Designing a minibinder for a putative thioesterase from Spirochaetia

The binder covers a strand on the surface of this putative thioesterase, together with a neighbouring helix and nearby loops. It is 76 residues long and meets the target mainly through its first strand and first helix. All structures and binding outcomes here are computed, not measured.

Target sequence: MIRTEIQIRFNDMDPMRRVNNASYSAYLELARLDFCNRYLTVESLEDIPFVMARVEMDLIASVLPGDPIYIHTWVSKIGTSSWEFSYEIKNQKTDVLYVKAKTVQVYFDYRAKTKLPIPKDFRVCLEKEMG

Starting binder: MRARLRMVLDFDPEDMSLEQFKIFHKIFSEALQMLVLIMDAPDEDREEKIKELKKAAKEIEEENPGIEIEVEFSNH

Predicted starting complex, target first:
């Protein structure tokens, strides 16, 4: 399970003093990049070995100004070419749940422009974060 | 009030392009933005806004074969 701490920027807030949904998409992306940075050597976008093919997001409670948030991310399913990340966005102090999400990624070689089975080395990395 | 957004790209490696994944990401961000507007709307306006979102989602699906969009709302 990976913990990613998020600093809410002023531009992340709407005029109603809530985090807008474009920001939640960016927060999930930061969590996926945090996984990549832990297990891969990423020097360019083409080093990121996957594309997103499914997303599901449950908006449960609103993040308020000043709320300190974090994301727990884990692997909930591993297929031949695809895997599911599960996410929970919570308050750092109270553990109040704001958002639950799931994304399905497909292993993809951007240089070859093709879907591939998950390589053994990468599968081991995913298995380390299974929840 | 809770809301769920599900988006699926029907992935075929023979037909896939990087541009299709960029379109998927853009559509996801836009659909989420509309979802928040509905959750923030006064109760009397919500049903009409939901109807508008579902109509927009259907139009997006027609314009972008391989993308499926589902939106659900609940009070539980």
């Amino acid at each position: 399970m990976i913990r990613t701490e998020i600093q809410i920027r002023f531009n992340d807030m709407d005029p109603m003093r809530r985090v807008n949904n474009a920001s939640y998409s960016a927060y999930l992306e930061l969590a996926r990049l945090d996984f990549c940075n832990r297990y891969l050597t990423v020097e360019s976008l083409e080093d990121i070995p996957f594309v997103m093919a499914r997303v599901e997001m449950d908006l449960i409670a609103s993040v308020l100004p000043g709320d300190p948030i974090y994301i727990h991310t884990w692997v909930s399913k591993i297929g031949t070419s695809s895997w599911e990340f599960s996410y929970e966005i919570k308050n750092q102090k109270t553990d109040v749940l704001y958002v639950k999400a799931k994304t399905v990624q497909v292993y993809f070689d951007y240089r070859a422009k093709t879907k591939l089975p998950i390589p053994k080395d990468f599968r081991v990395c995913l298995e380390k974060e299974m929840g | 009030m809770r809301a769920r957004l599900r988006m699926v790209l029907d992935f075929d490696p023979e037909d896939m392009s990087l541009e299709q994944f960029k379109i998927f990401h853009k559509i996801f961000s836009e659909a989420l933005q509309m979802l928040v507007l509905i959750m923030d709307a006064p109760d009397e306006d919500r049903e009409e806004k939901i109807k508008e979102l579902k109509k927009a989602a259907k139009e997006i699906e027609e314009e972008n074969p391989g993308i499926e969009i589902e939106v659900e709302f609940s009070n539980h």

Each candidate adds mutations to the incumbent, the best binder so far. They carry forward only if that candidate takes over.

Problem: Give me a call on F11H/F21L/F24Y/L32I: keep, cut, or indifferent?

Solution: Cut; predicted binding worsens. In the incumbent, Phe21 rests on target Val51, Phe24 on target Met52 and Val55, and Leu32 on target Met57. The candidate cannot be placed reliably, so no single mutation can be blamed.

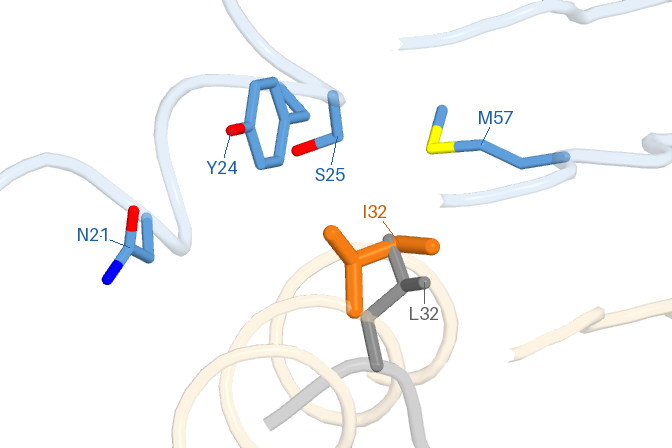
L32I, with the old side chain gray, the new one orange, and target Asn21, Tyr24, Ser25 and Met57 blue. These views use one predicted model apiece and draw its polar contacts as dashes; some don't hold up in repeat predictions, and the text doesn't count them.

Problem: Describe the predicted binding consequence of A3L/V36T.

Solution: Decline. Binder Ala3 shares a backbone hydrogen bond with target Leu59, which binder Val36 grazes. Extra bulk or polarity may disturb that corner, but there is no dependable model of the candidate to check.

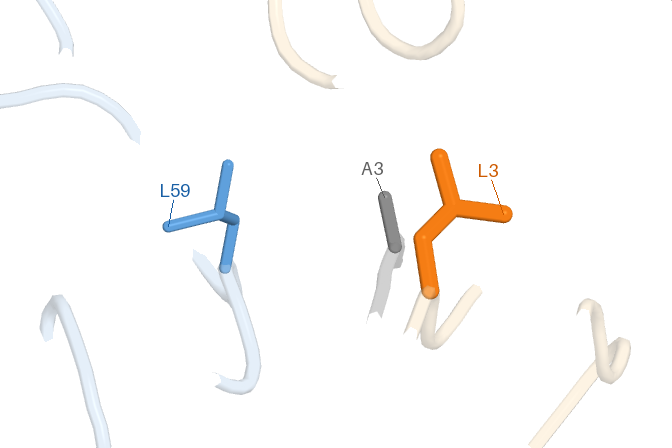
A3L beside target Leu59.

Problem: Would R4K/L5Y/R6I/F21P be a gain or a loss for binding?

Solution: Neither one, by prediction. Binder Lys4 keeps the salt bridge to target Glu56, while binder Arg2 takes over the one to Asp58. Binder Tyr5 preserves the backbone bond to target Met57. Removing a positive charge near target Arg54 through R6I may offset the fading contact with target Val51 after F21P.

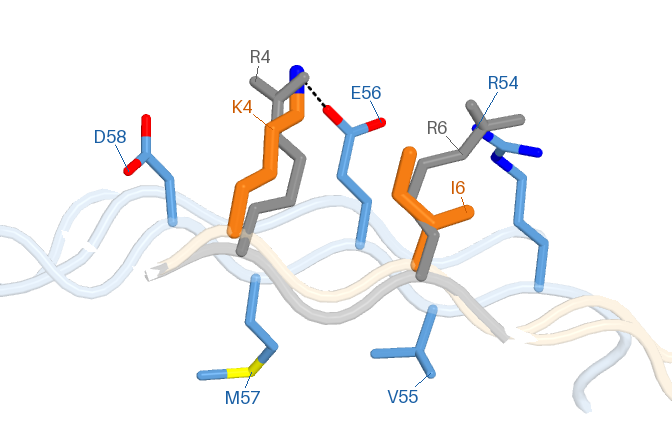
R4K and R6I opposite target Arg54, Glu56 and Asp58.

Problem: Assume R6K/F28D is introduced. Is binding predicted to drop?

Solution: Yes, sharply, and no trustworthy bound structure emerges. Binder Phe28 lies against target Ser25 and Val55. Burying a carboxylate in place of that ring is probably costly, though the charge-preserving R6K is not tested alone.

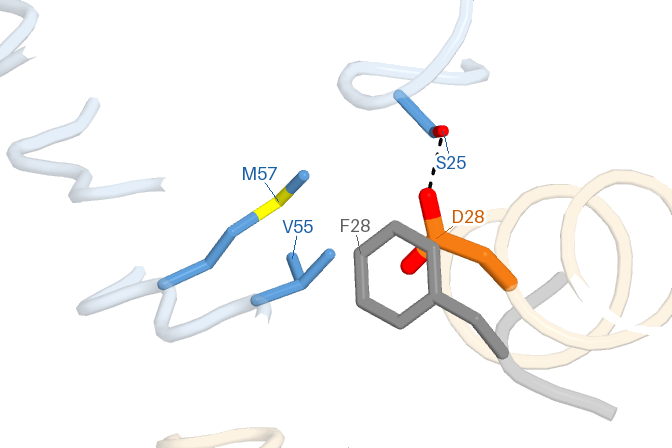
F28D near target Ser25, Val55 and Met57.

Problem: Say what R4N/L5M/F21W/L35N does to the interaction.

Solution: It greatly loosens the predicted interaction. Binder Arg4 gives up the charge that pairs with target Glu56 and Asp58, and binder Leu35 turns polar beside target Leu59. Either could matter, but the new arrangement is uncertain.

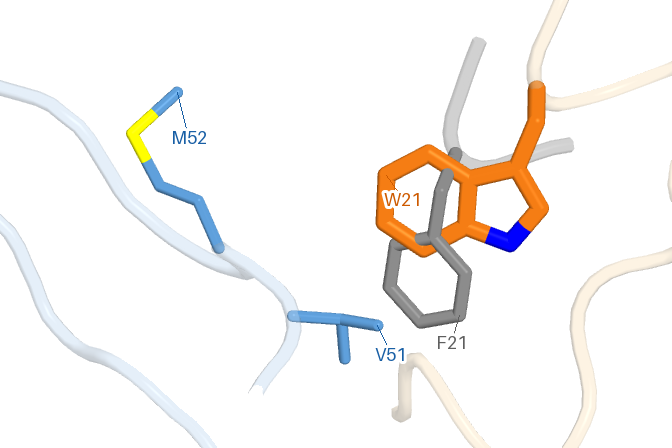
F21W, laid onto the incumbent's pose, with target Val51 and Met52.

Problem: Does the F11I variant retain less affinity than the incumbent?

Solution: No, it is predicted to hold more, and it becomes the incumbent. Binder Phe11 only brushes target Val106 and Phe108, and Ile11 makes no lasting contact. The benefit seems indirect: binder Leu18 and Phe21 now settle against target Phe108, and binder Met7 against target Val55, although binder Met16 leaves Phe108.

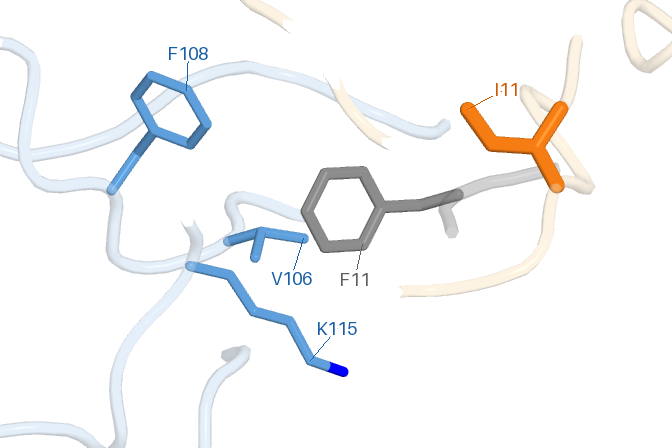
F11I with target Val106, Phe108 and Lys115.

Problem: Keep, cut, or indifferent: what is the call on R6W/P13Y/F21Y/V36Q?

Solution: Indifferent; predicted binding is flat. Binder Gln36 adds a hydrogen bond to the backbone of target Asn21, but binder positions 18 and 21 lose target Phe108, and R6W removes a salt bridge to target Glu56. Gains and losses may cancel.

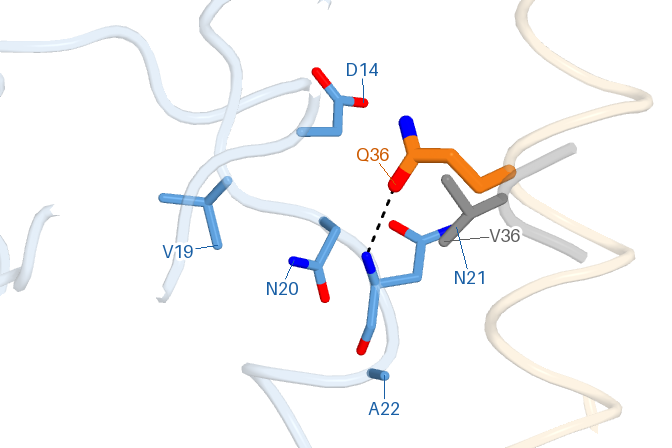
V36Q beside target Asn20, Asn21 and Ala22.

Problem: What is the predicted consequence of R6K/F24V for binding?

Solution: Decline, and a steep one. Binder Phe24 spans target Met52, Ala53 and Arg54, a stretch that valine is probably too short to cover. The candidate finds no convincing placement, and R6K may contribute.

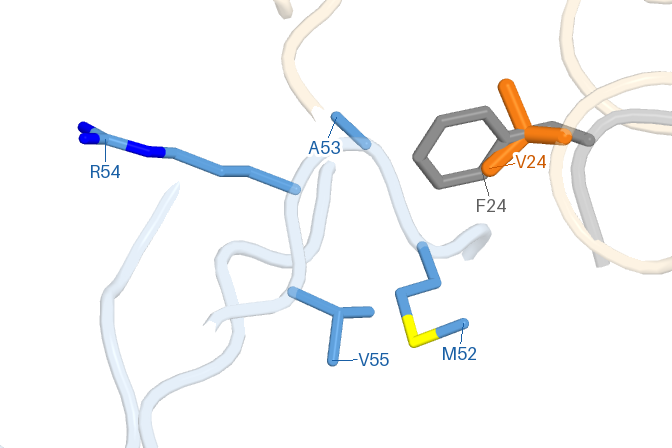
F24V over target Met52, Ala53, Arg54 and Val55.

Problem: Would F21S/F24W/S29Q/D40A be a gain or a loss?

Solution: A predicted loss. Binder Ser21 hydrogen-bonds to the backbone of target Met52 but surrenders the ring's contacts with target Val51, Ala53 and Phe108. Binder Trp24 shifts toward target Val55, and D40A removes a salt bridge to target Arg18. The new bond apparently cannot repay all this.

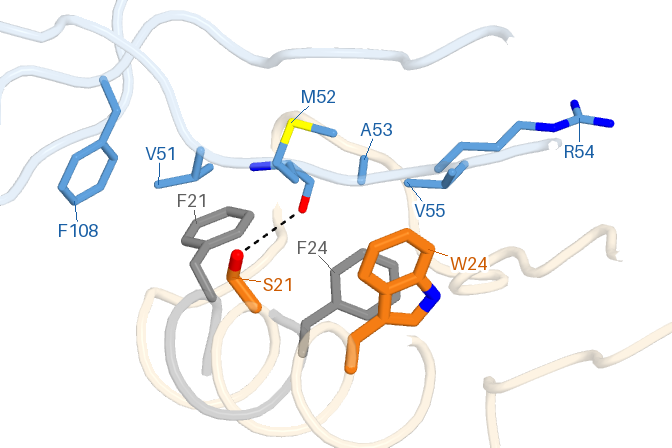
F24W and F21S along target Val51 to Val55, with Phe108.

Problem: Assume R4K/L5F/V8I/F21W is introduced. Is binding expected to drop?

Solution: Yes, by a wide margin, with no reliable complex to inspect. Binder Phe21 fits among target Val51, Ala53 and Phe108, where tryptophan may be too large. The accompanying strand mutations keep that explanation tentative.

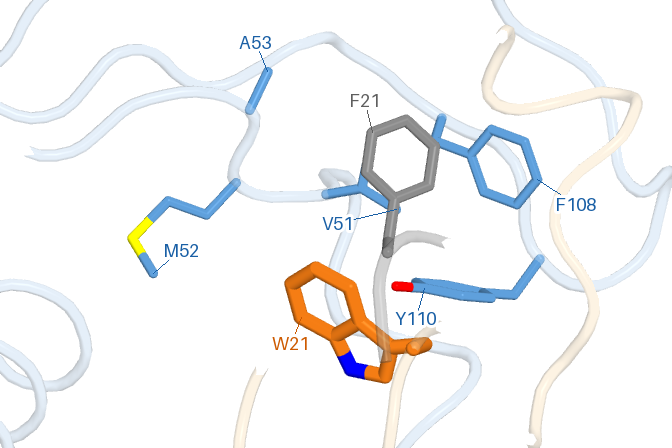
F21W among target Val51, Ala53, Phe108 and Tyr110.

Problem: Say what L5M/V36A does to the interaction.

Solution: It loosens the modelled interaction. Binder Met5 keeps the backbone bond to target Met57, and binder Ala36 still meets target Asn21, so local contacts explain little. The cost may lie farther away, where binder Leu18 and Phe21 lose target Phe108 and binder Met7 stops nestling against target Val55.

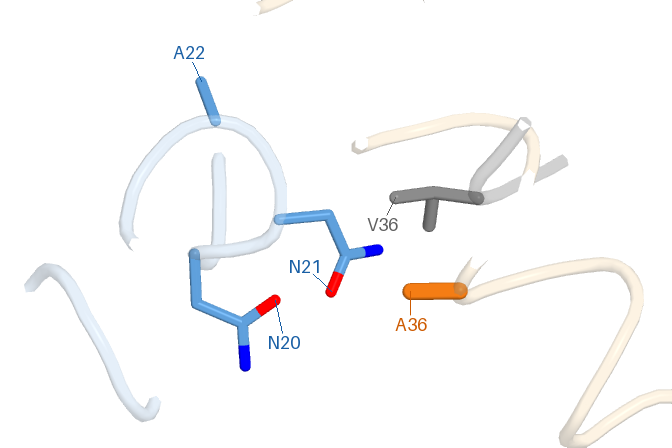
V36A next to target Asn20, Asn21 and Ala22.

Problem: Does R6H/L9E/F24L/L32V retain less affinity than the incumbent?

Solution: Yes, far less by prediction, and its position on the target is unresolved. Binder Leu9 and Phe24 both cover target Ala53. Adding a charge and removing a ring there plausibly spoils a hydrophobic patch, though neither change is isolated.

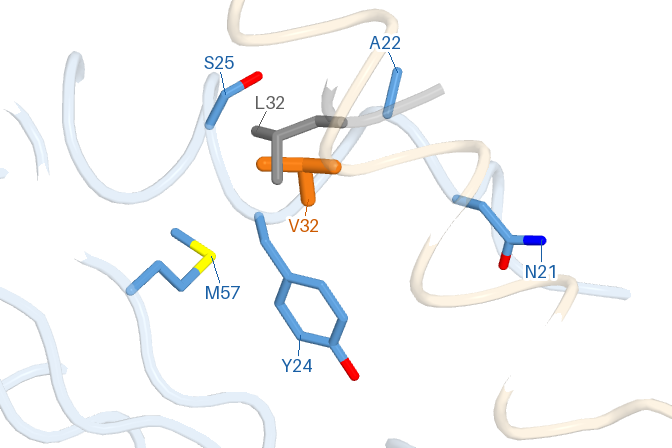
L32V with target Asn21, Tyr24, Ser25 and Met57.

Problem: Give me a call on D10V/H25L/L32V/Q33R: keep, cut, or indifferent?

Solution: Keep; predicted binding improves, making this the incumbent. Binder Leu25 presses on target Met52, which histidine only skims. Binder Val32 trades target Asn21 and Ser25 for Ala22 and Tyr24 while keeping Met57, and binder Arg33 also reaches Ala22. Binder Val10 makes no consistent contact. Better nonpolar coverage may explain the shared gain. L32V also appears in the previous candidate, so a losing set can contain an acceptable mutation.

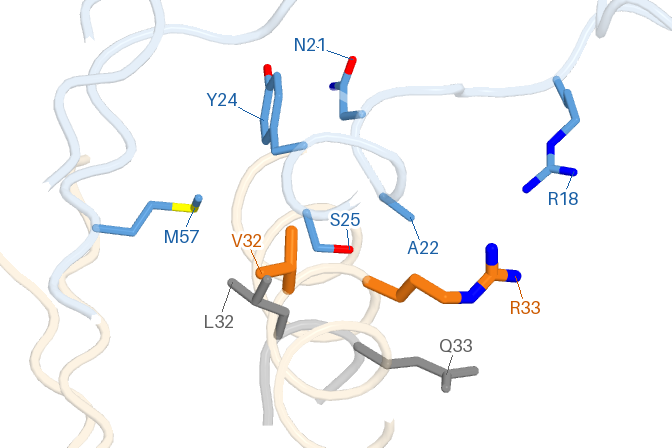
L32V and Q33R near target Ala22, Tyr24 and Met57.

Problem: Describe the predicted binding consequence of M16V/D40V.

Solution: None. Binder Val16 leans on target Phe108 just as methionine does. D40V gives up a hydrogen bond to target Ser62, which appears dispensable in this setting.

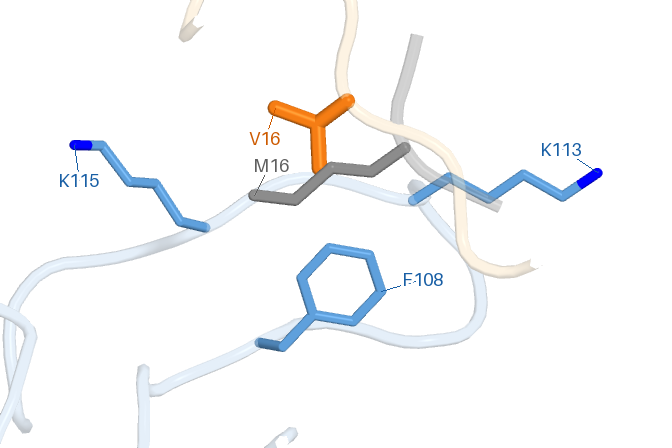
M16V beside target Phe108, Lys113 and Lys115.

Problem: Is R4M/L5I/L9F/L18F a gain or a loss for binding?

Solution: A large predicted loss. The strand's backbone bonds survive, but binder Met4 cannot form salt bridges with target Glu56 and Asp58, and binder Phe18 scarcely reaches target Tyr110, where leucine sits firmly. Strand pairing alone seems insufficient.

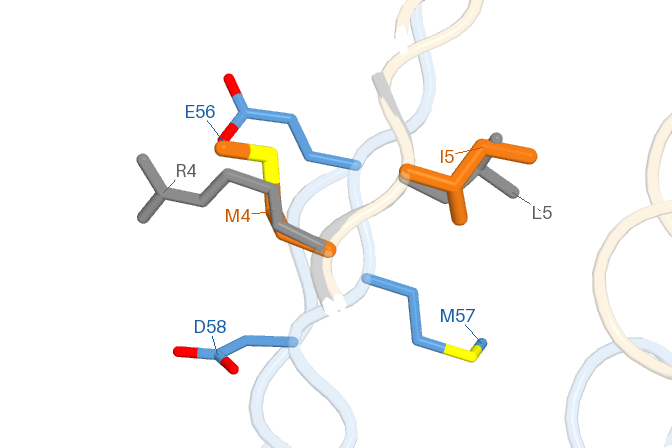
L5I and R4M opposite target Glu56, Met57 and Asp58.

Problem: Suppose A3V/M7I is introduced. Is binding predicted to drop?

Solution: Yes, steeply. Backbone bonds to target Leu59 and Val55 persist, but binder Ile7 lacks methionine's side-chain contact with Val55, and the binder helix loses contacts with target Met52 and Ala22. Side chains that branch close to the backbone usually suit strands, yet here they may displace the helix.

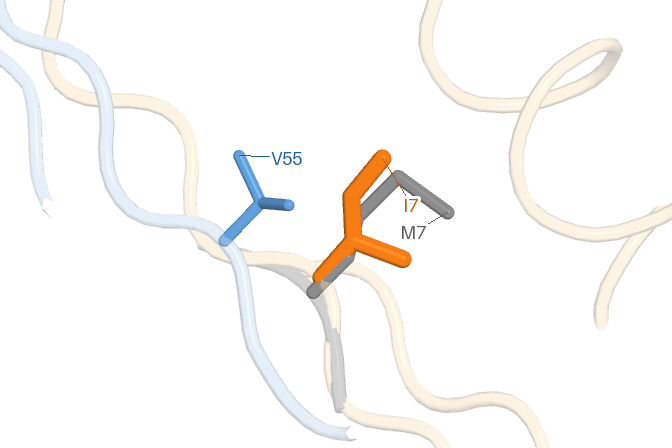
M7I beside target Val55.

Problem: Say what R2H/L35I does to the interaction.

Solution: It tightens the predicted interaction, and this candidate takes over. Binder His2 and Ile35 keep their predecessors' partners, target Ile60 and Leu59. Binder Ala3 now also fits against Leu59, and binder Asp40 hydrogen-bonds to target Asn20, while contacts with target Asn21 and Ala22 lapse. Subtle reseating may be responsible, but the contacts do not settle it.

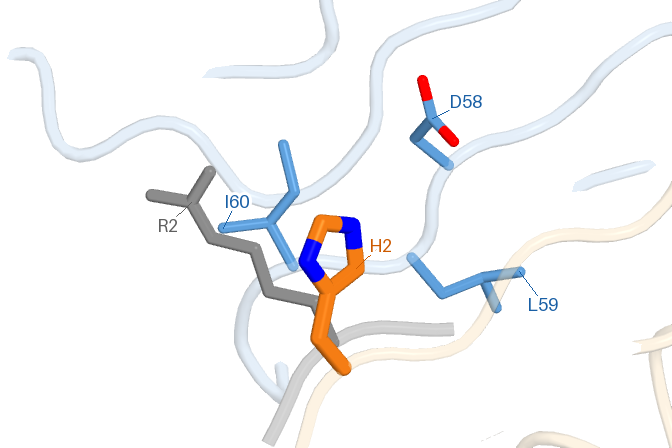
R2H with target Asp58, Leu59 and Ile60.

Problem: Does R4E/L5G retain less affinity than the incumbent?

Solution: Yes, it is predicted to retain far less, with no credible bound arrangement. Binder Arg4 pairs with target Asp58, which glutamate would likely repel. Glycine may also slacken the binder strand where it bonds to target Met57.

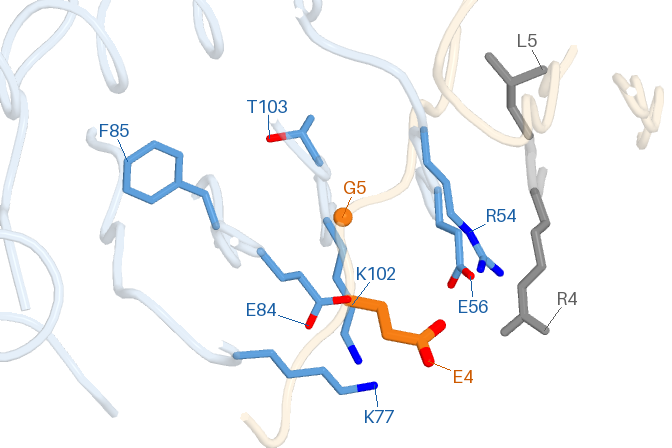
R4E and L5G, laid onto the incumbent's pose, with target residues including Arg54 and Glu56.

The best design carries R2H/D10V/F11I/H25L/L32V/Q33R/L35I. It is predicted to bind far better than the start, with a confidently modelled interface.

Final binder: MHARLRMVLVIDPEDMSLEQFKIFLKIFSEAVRMIVLIMDAPDEDREEKIKELKKAAKEIEEENPGIEIEVEFSNH

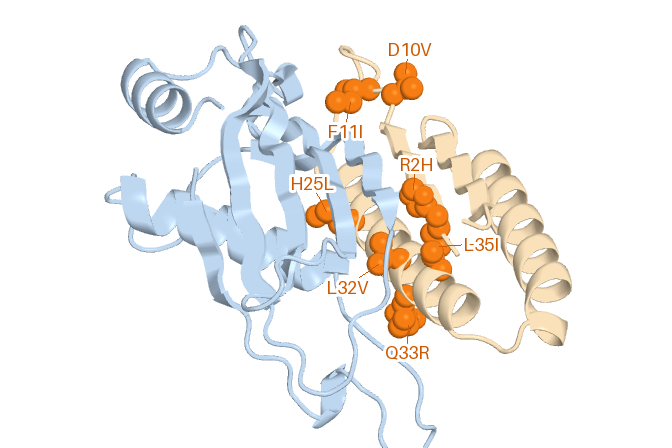
The final complex, with the target pale blue, the binder pale orange and side chains that differ from the start as orange spheres.

The predictions favor a binder strand whose positions 3, 5, 7 and 9 pair through the backbone with target Leu59, Met57, Val55 and Ala53. The favored strand has a small Ala3, a flexible Met7, a hydrophobic Leu9 and a positive charge at position 4 facing target Asp58. Isoleucine is preferred to phenylalanine at loop position 11, the only mutation tested alone.

On the binder helix they favor hydrophobic coverage: Leu18 on target Tyr110, phenylalanines at 21, 24 and 28 along the target strand, and aliphatic side chains at 25, 32 and 35 against target Met52, Met57 and Leu59. Judging from combined mutations, they disfavor acids at binder positions 4, 9 and 28, tryptophan at 21, replacement of Phe24 and extra bulk at 3.